Substitutions in a nanobody against a DUF3024 domain-containing protein from Oceanospirillales

The surface this nanobody covered on the Oceanospirillales DUF3024 protein included a methionine-rich hydrophobic patch, an acidic loop beside it, and an edge of histidines and glutamate. All structures and outcomes here were computed, so the verdicts describe how good a predicted interface looked and were never tested in the lab.

Target sequence: MDKKISANPALLSLSEVASDAHLRIQQDFADINPVIGVMQGMRRMGIPADVMSIDCLQTRKRILIVLHDEHPGLIQYQYTFIDQDPGDDYQAVKNTDFNADVLYHWISEYFMK

Starting nanobody: QVQLVESGGGMVQPGGSLRLSCAASGFTFSSYYMSWVRRAPGKGPEWVSTIGSSGGTTDYADSVKGRFTISRDNAKNTLYLQMNSLKPEDTALYYCAKFSFLGGRFSAYWGQGTQVTVSS

Structure prediction before any mutation:
Amino acid sequence: MDKKISANPALLSLSEVASDAHLRIQQDFADINPVIGVMQGMRRMGIPADVMSIDCLQTRKRILIVLHDEHPGLIQYQYTFIDQDPGDDYQAVKNTDFNADVLYHWISEYFMK
Amino acid sequence: QVQLVESGGGMVQPGGSLRLSCAASGFTFSSYYMSWVRRAPGKGPEWVSTIGSSGGTTDYADSVKGRFTISRDNAKNTLYLQMNSLKPEDTALYYCAKFSFLGGRFSAYWGQGTQVTVSS
Repeated sequence: MDKKISANPALLSLSEVASDAHLRIQQDFADINPVIGVMQGMRRMGIPADVMSIDCLQTRKRILIVLHDEHPGLIQYQYTFIDQDPGDDYQAVKNTDFNADVLYHWISEYFMK
Repeated sequence: QVQLVESGGGMVQPGGSLRLSCAASGFTFSSYYMSWVRRAPGKGPEWVSTIGSSGGTTDYADSVKGRFTISRDNAKNTLYLQMNSLKPEDTALYYCAKFSFLGGRFSAYWGQGTQVTVSS
């Protein structure tokens, strides 16, 4: 049985979606090449949430995604920057409305602006 | 540099109330989510509540919902926690916390904490 990652099925599902969207972005855009990171440090501080960052190193743009255990049916996200901590601009989409097509469009539209 | 100074703790009987404050400096307070985290004797940190940068979004651990209210005054760079109907299990050292995700790095900042003791 997997340890920390399998203990959060929402994070595993998000990671699969992110991998699929990433492959499509690499096929369609030579210069974007997003860098995907997972940060679970909030859990060591007692906060029941995981964070995924999707970064464009050229433009310094970031899509920050938060999966909070108290909101299991929601994907919370924010368009921000690698060098800027997030503010109050989180948006939400239902987990059932979220897939690789949706993430592909977030990445292509935000990073191409 | 980031400084967070908690105050307002004390000793109260079960059913009592306390209001905690956190004075923030060294960063643009109004741009950040802020959290309260507590640590009971011999235990690891436990999340209590989080408030969005404008104060419009709040969230609470199940154990404190309906009893605790998080708020902030961005003009005073101050975070608050109103604690009502206090129980012995609320006894802990309470910290306000700021988190950072700059670059690919998670960082946490918190102060020395303020002690809350609930006992009959």

Numbering runs sequentially along each chain, without an antibody scheme. At the start, CDR1 and CDR2 lay against the target's acidic loop around Asp85 and Asp88. CDR3 spanned that loop and the patch around target Met39, Met42 and Met45, while framework residues covered target Met45 to Pro48. Each trial was made from, and compared with, the best design so far, called the parent. Substitutions always refer to the binder.

1. S31L+Y32H+S100H replaced Ser31, which grazed target Pro86 and Gly87, along with Tyr32 and Ser100, both hydrogen bonded to target Asp85. The variant ranked far worse and was dropped. It could not be placed reliably on the target, possibly because both partners of that carboxylate changed together.

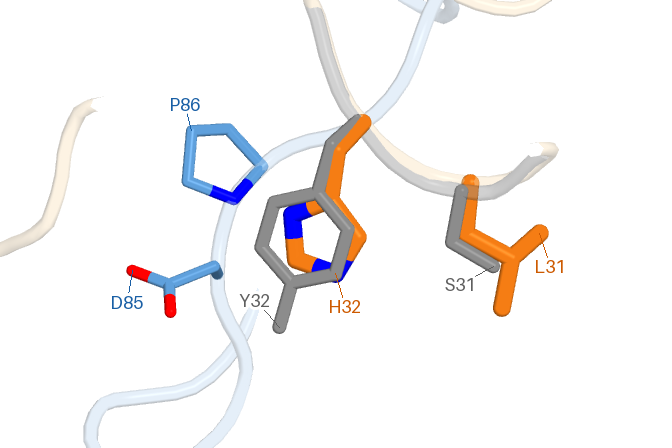
Y32H and S31L overlaid on the parent's pose near target Asp85 and Pro86, with old side chains gray, new ones orange and target residues blue. In every panel, a dashed line is a polar contact in that particular model; the text goes by what most predictions agree on, which may be fewer bonds.

2. In S53F+F99Y+S100D, Ser53 had bonded through its backbone to target Asp88, Phe99 had rested on target Met45 and Ile47, and Ser100 had bonded to target Asp85. Predicted binding was much weaker. No dependable pose emerged, but an aspartate beside target Asp85 would be expected to repel it.

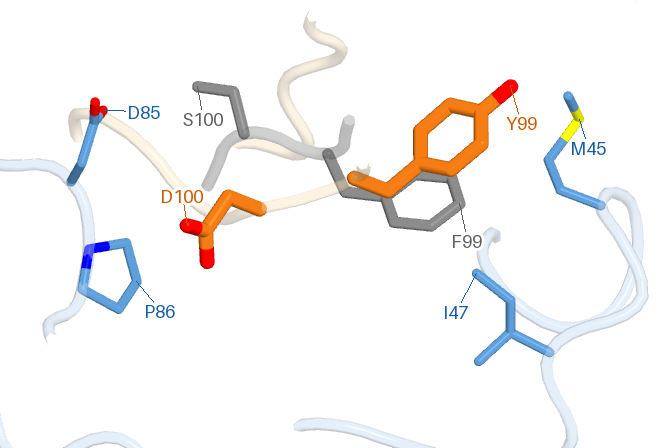
F99Y and S100D with target Met45, Ile47, Asp85 and Pro86.

3. Y33R+R105D removed a ring lying against target Gly87, Asp88 and Tyr90, and an arginine that brushed target Met39. The pair was predicted to be damaging. The binding geometry was uncertain, leaving the cause open, though offering an arginine to the acidic loop was evidently not enough.

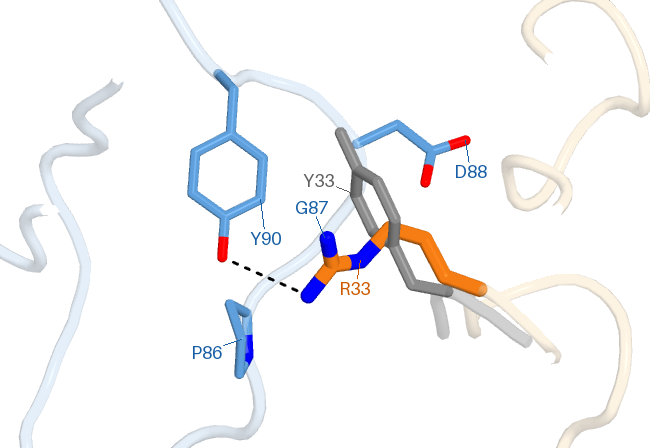
Y33R with target Pro86, Gly87, Asp88 and Tyr90.

4. D59N+G103F+A108L changed Asp59, hydrogen bonded to target His71; Gly103, whose backbone bonded to target Arg62 and Ile82; and Ala108, which touched target Met45. This ranked worse, with no trustworthy pose. Glycine permits close backbone approaches, which a phenyl ring may have hindered.

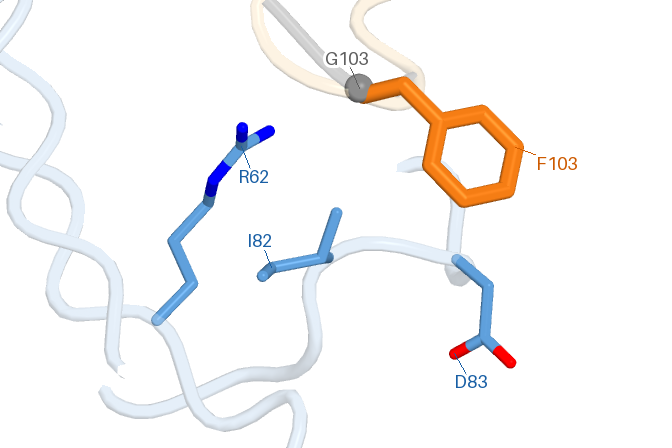
G103F with target Arg62, Ile82 and Asp83.

5. S53G+L102R altered Ser53, a backbone partner of target Asp88, and Leu102, which lay along target Asp83 to Asp85. The pair was predicted to be tolerated, ranking about level, and the parent stayed. Gly53 kept the backbone bond. Arg102 formed a salt bridge with target Asp85 but lost leucine's backbone bond to it and the contact with target Gln84, so gains and losses may have cancelled.

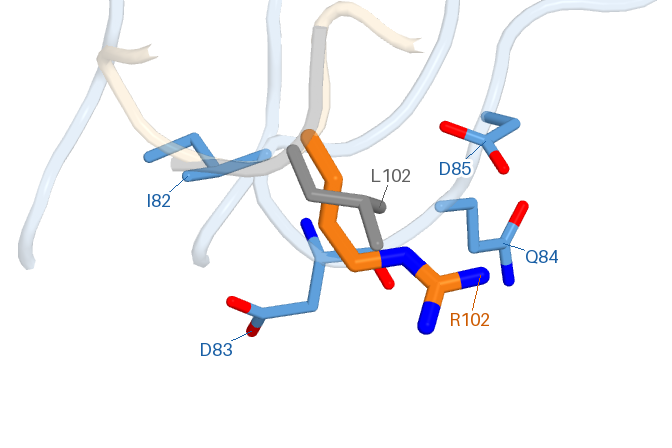
L102R with target Ile82, Asp83, Gln84 and Asp85.

6. Y33P+G104S exchanged the tyrosine on target Gly87, Asp88 and Tyr90, and a glycine that skimmed target Met39 and Arg62. It ranked better and became the parent. Pro33 touched only target Asp88, Ser104 remained peripheral, and binder Ser54 lost its bonds to target Asp88. However, binder Tyr32 now bonded to the backbone of target Asp85 and settled against Pro86 and Gly87 of that loop. Proline may have shaped CDR1 favorably, although its effect was not separated from that of Ser104.

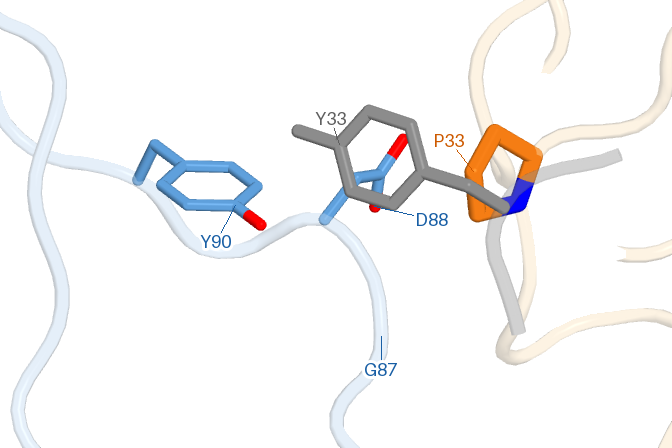
Y33P with target Gly87, Asp88 and Tyr90.

7. Y32W+S100E+L102F enlarged residues surrounding target Asp85: Tyr32 bonded to its backbone, Ser100 bonded to its side chain, and Leu102 lay against it. The combination was predicted to be severely damaging. No reliable complex was obtained, with crowding and charge repulsion both plausible causes.

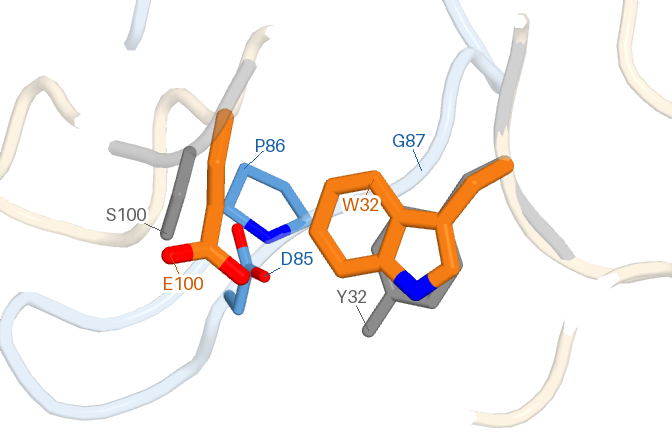
Y32W and S100E overlaid on the parent's pose, with target Asp85, Pro86 and Gly87.

8. D59I+F101M+F106T replaced Asp59, by now only grazing target Glu70 and His71, and two aromatics. Phe101 had nestled among target Met39, Met42, Val51, Leu64 and Pro86, and Phe106 had covered target Gly41 and Met42. Predicted binding was weaker. Ile59 gained packing against target His68 and His71, but Met101 lost both methionines and a backbone bond to target Arg62, while Thr106 met only target Met39. Thinner coverage of the hydrophobic patch probably outweighed the gain.

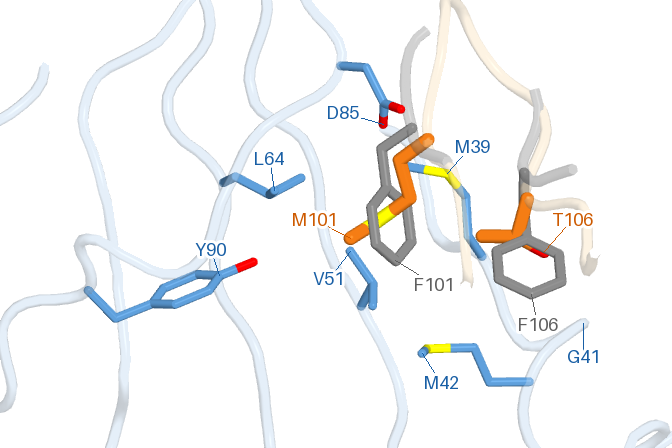
F101M and F106T with target residues including Met39, Met42, Val51 and Leu64.

9. S31I+Y32N+S53T changed Ser31, at the fringe of the acidic loop; Tyr32, stretched along target Asp85 to Gly87; and Ser53, bonded to target Asp88. The result ranked worse. Thr53 kept its bonds and added packing, and Ile31 stayed marginal, but Asn32 scarcely reached target Asp85 and binder Pro33 lost its contact. Removal of the tyrosine ring seemed the likeliest cost.

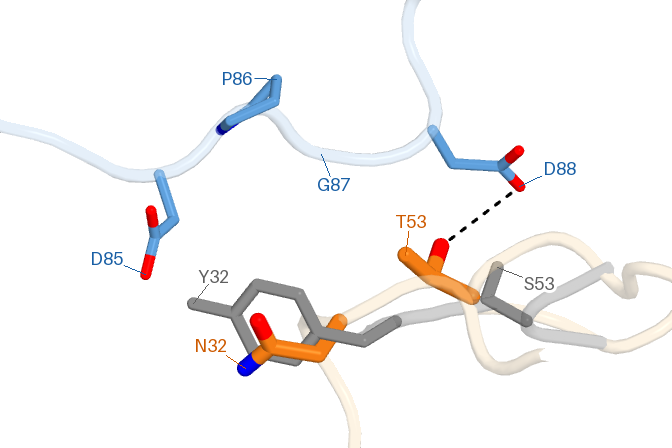
S53T and Y32N with target Asp85, Pro86, Gly87 and Asp88.

10. S53R+S107R put arginines in place of Ser53, bonded to target Asp88, and Ser107, which had no lasting target contact. Predicted binding was far weaker. With no credible pose, contacts could not explain why, but positive charge near an acidic loop helps only if the long side chain also fits.

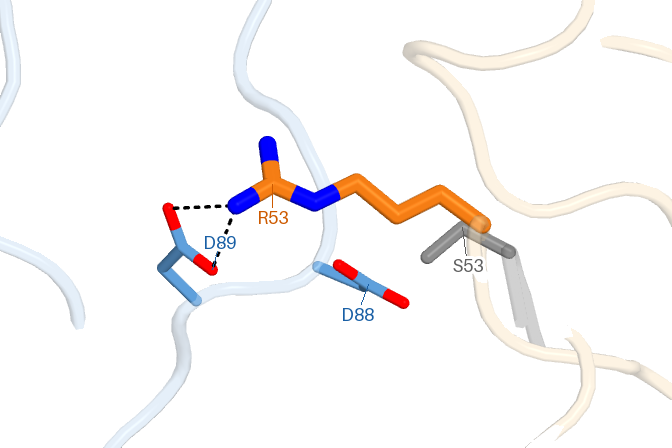
S53R with target Asp88 and Asp89.

11. Y32A+F101L took away the Tyr32 ring on the target's acidic loop and the Phe101 ring in its hydrophobic patch. This ranked far worse, and the binder found no convincing position. The smaller side chains probably left both sites underfilled, though their shares of the loss were unknown.

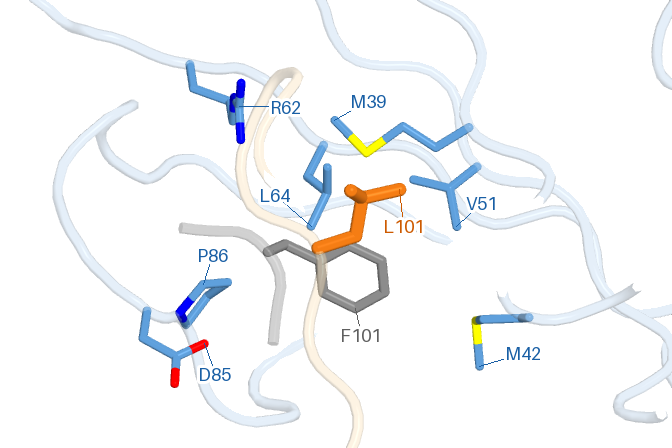
F101L overlaid on the parent's pose, with target residues including Met39, Met42, Val51 and Leu64.

12. S31Q+S53N+G103W replaced the lightly engaged Ser31, the Ser53 bonded to target Asp88, and Gly103, a backbone partner of target Arg62 and Ile82. The set was predicted to be damaging. Asn53 still bonded to target Asp88, and Trp103 lay against target Arg60, Ile82 and Asp83. Yet the bond to target Arg62 vanished, and binder Tyr32 lost the contacts gained in trial 6. The added bulk may have shifted the loops out of a better fit.

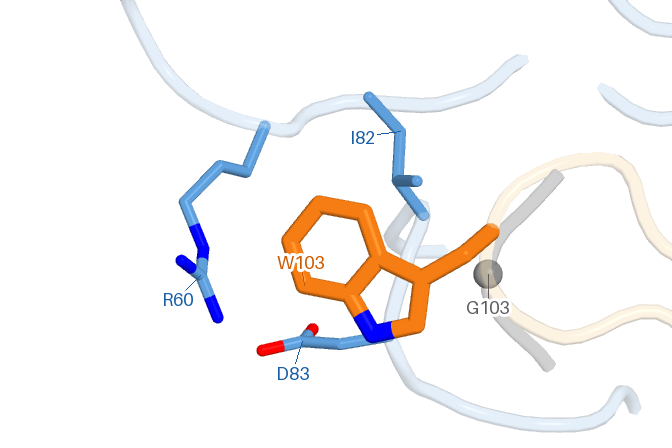
G103W with target Arg60, Ile82 and Asp83.

13. P33Y+G56I+S104G reverted Pro33, on target Asp88, and Ser104, at the margin of target Met39 and Arg62, while changing Gly56, which made no steady contact. It ranked worse. Tyr33 and Ser54 of the binder regained their original contacts, Tyr32 lost its newer ones, and Ile56 stayed off the target. This supported the idea that the seating of Tyr32 mattered more than a ring at position 33, although Ile56 could have contributed.

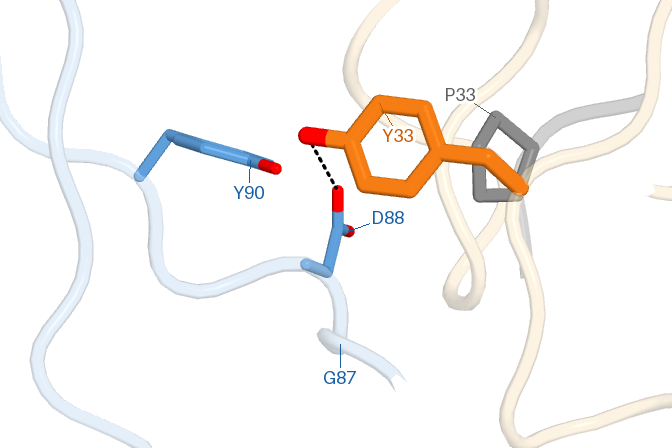
P33Y with target Gly87, Asp88 and Tyr90.

14. Y32W+F101Y+G103L added bulk at Tyr32 on the acidic loop, Phe101 in the hydrophobic patch and Gly103 against target Arg62 and Ile82. Predicted binding was much weaker, and no pose could be trusted. Burying a hydroxyl among nonpolar side chains may have been costly, as may crowding at either other site.

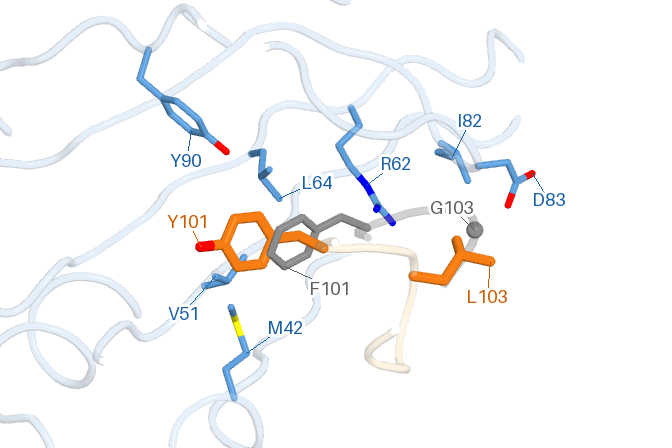
F101Y and G103L with target residues including Met42, Val51, Arg62 and Ile82.

15. D59L+F99I+A108I replaced Asp59, in glancing contact with target Glu70 and His71; Phe99, on target Met45 and Ile47; and Ala108, on target Met45. The set was predicted to be advantageous and became the parent. Leu59 packed against target Glu70 and His71, Ile99 met target Met42 and Ile47, and Ile108 stayed on target Met45, although binder Phe101 lost its backbone bond to target Arg62. Better aliphatic fit and removal of a negative charge near a glutamate were plausible reasons, but no substitution was tested alone.

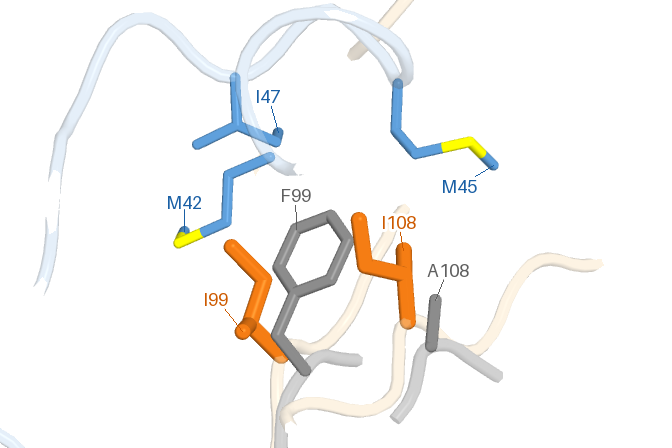
F99I and A108I with target Met42, Met45 and Ile47.

16. I99L+S100D+R105K changed Ile99 on target Met42 and Ile47, Ser100 bonded to target Asp85, and Arg105 at the edge of target Met39. The variant ranked far worse and had no well-defined pose. Since the other substitutions were conservative, suspicion fell on the acid placed next to target Asp85, as in trial 2.

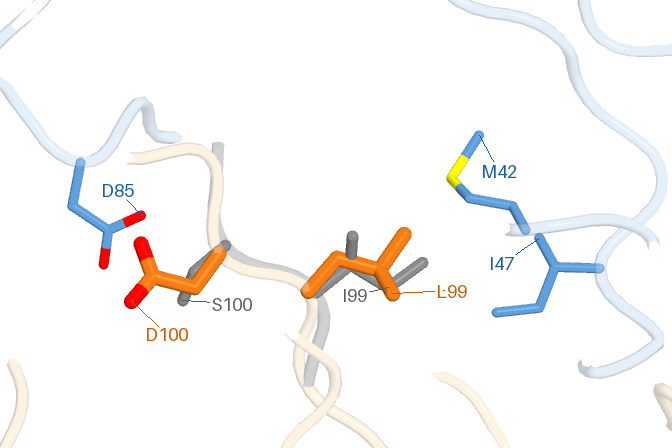
I99L and S100D with target Met42, Ile47 and Asp85.

17. S100N+F106W altered the serine bonded to target Asp85 and the phenylalanine now covering target Met39, Gly41 and Met42. The pair was predicted to be strongly damaging. Trp106 kept those contacts, reached target Met45 and bonded to the backbone of target Gln40, whereas Asn100 touched target Asp85 without a hydrogen bond. Losing that bond may have outweighed the extra contacts, though the tryptophan could also have fitted poorly.

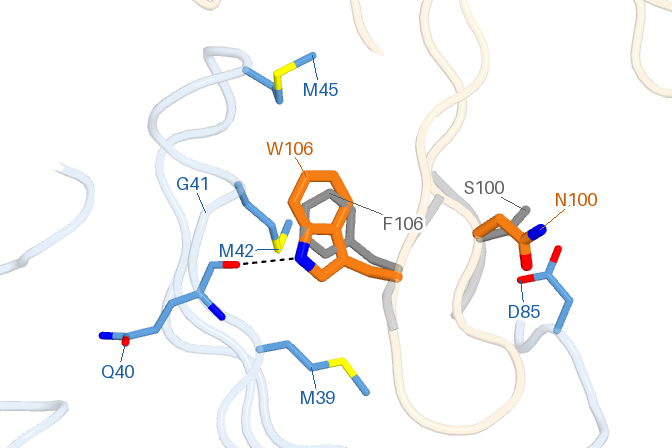
F106W and S100N with target Met39 to Met42, Met45 and Asp85.

18. S31R+Y32W replaced Ser31, which skimmed target Gly87 and Asp88, and Tyr32, seated along target Asp85 to Gly87. Predicted binding was far weaker, with the binder's placement unresolved. Tryptophan differs in shape and lacks tyrosine's hydroxyl, so it may have been a poor stand-in, but Arg31 could not be cleared.

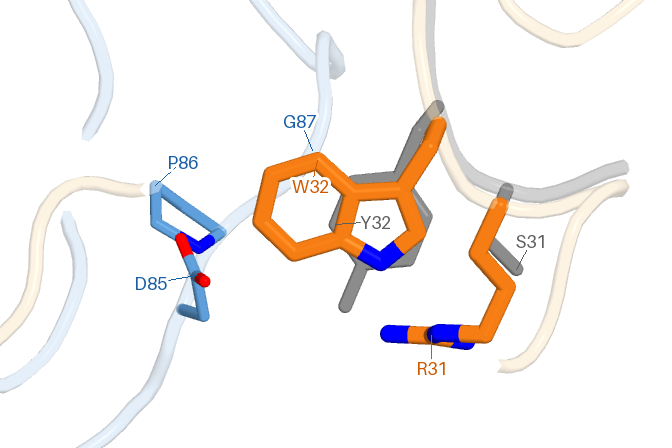
Y32W and S31R with target Asp85, Pro86 and Gly87.

19. S53N+S100Y+I108M changed the serines bonded to target Asp88 and Asp85, respectively, and the isoleucine on target Met45. It ranked far worse, and the parent was retained. There was no reliable pose to inspect, but tyrosine was probably too large for the space Ser100 had occupied.

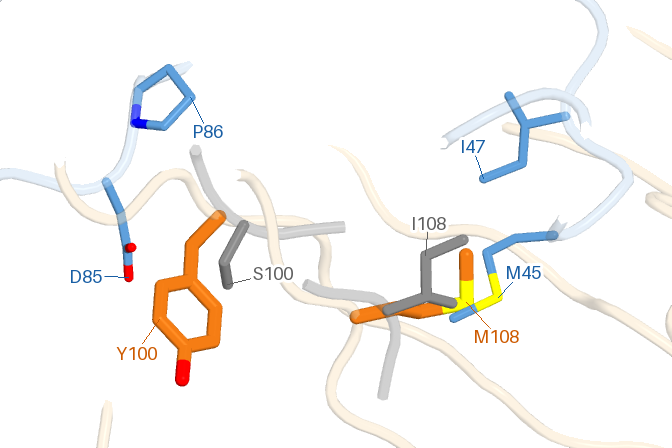
I108M and S100Y with target Met45, Ile47, Asp85 and Pro86.

The best design overall came from trial 15 and carried Y33P+D59L+F99I+G104S+A108I. It ranked far better than the start, and its interface was predicted with moderate confidence.

Final nanobody: QVQLVESGGGMVQPGGSLRLSCAASGFTFSSYPMSWVRRAPGKGPEWVSTIGSSGGTTLYADSVKGRFTISRDNAKNTLYLQMNSLKPEDTALYYCAKISFLGSRFSIYWGQGTQVTVSS

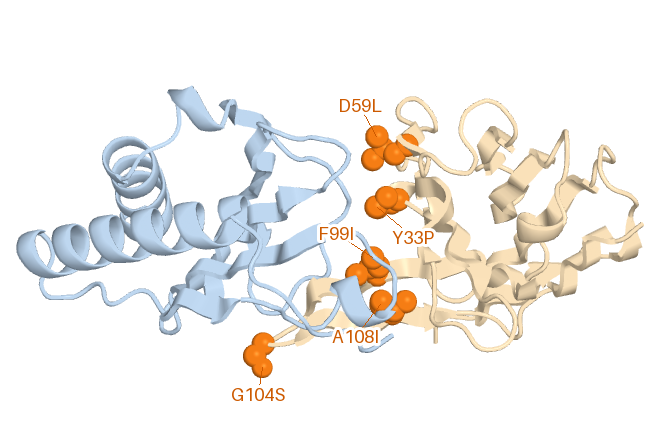
The whole final complex, with the target pale blue, the binder pale orange and side chains that differ from the start as orange spheres.

On the acidic loop, the predictions favored precise hydrogen bonding: binder Tyr32 and Ser100 at target Asp85, and binder Ser53 at target Asp88. Binder Leu102 lay along this loop, and Lys98 formed a salt bridge to target Asp85 in the final model. Pro33 and Ser104 were favored as a pair. Every trial replacing Ser100 ranked far worse, and every one replacing Tyr32, Phe101 or Gly103 lost ground, though always alongside other substitutions.

On the methionine-rich patch, the predictions favored phenylalanines at binder positions 101 and 106, with Gly103 pairing its backbone with nearby target Ile82. Isoleucines at 99 and 108 were favored together with Leu59 at the edge formed by target Glu70 and His71. Framework Pro45, Trp47 and Trp110 also supplied packing but were never varied. The predictions argued against acidic or larger residues at binder position 100, bulk at 103, and resizing the rings at 32 and 101. Extra contacts generally failed to pay when existing hydrogen bonds or aromatic packing were lost along the way.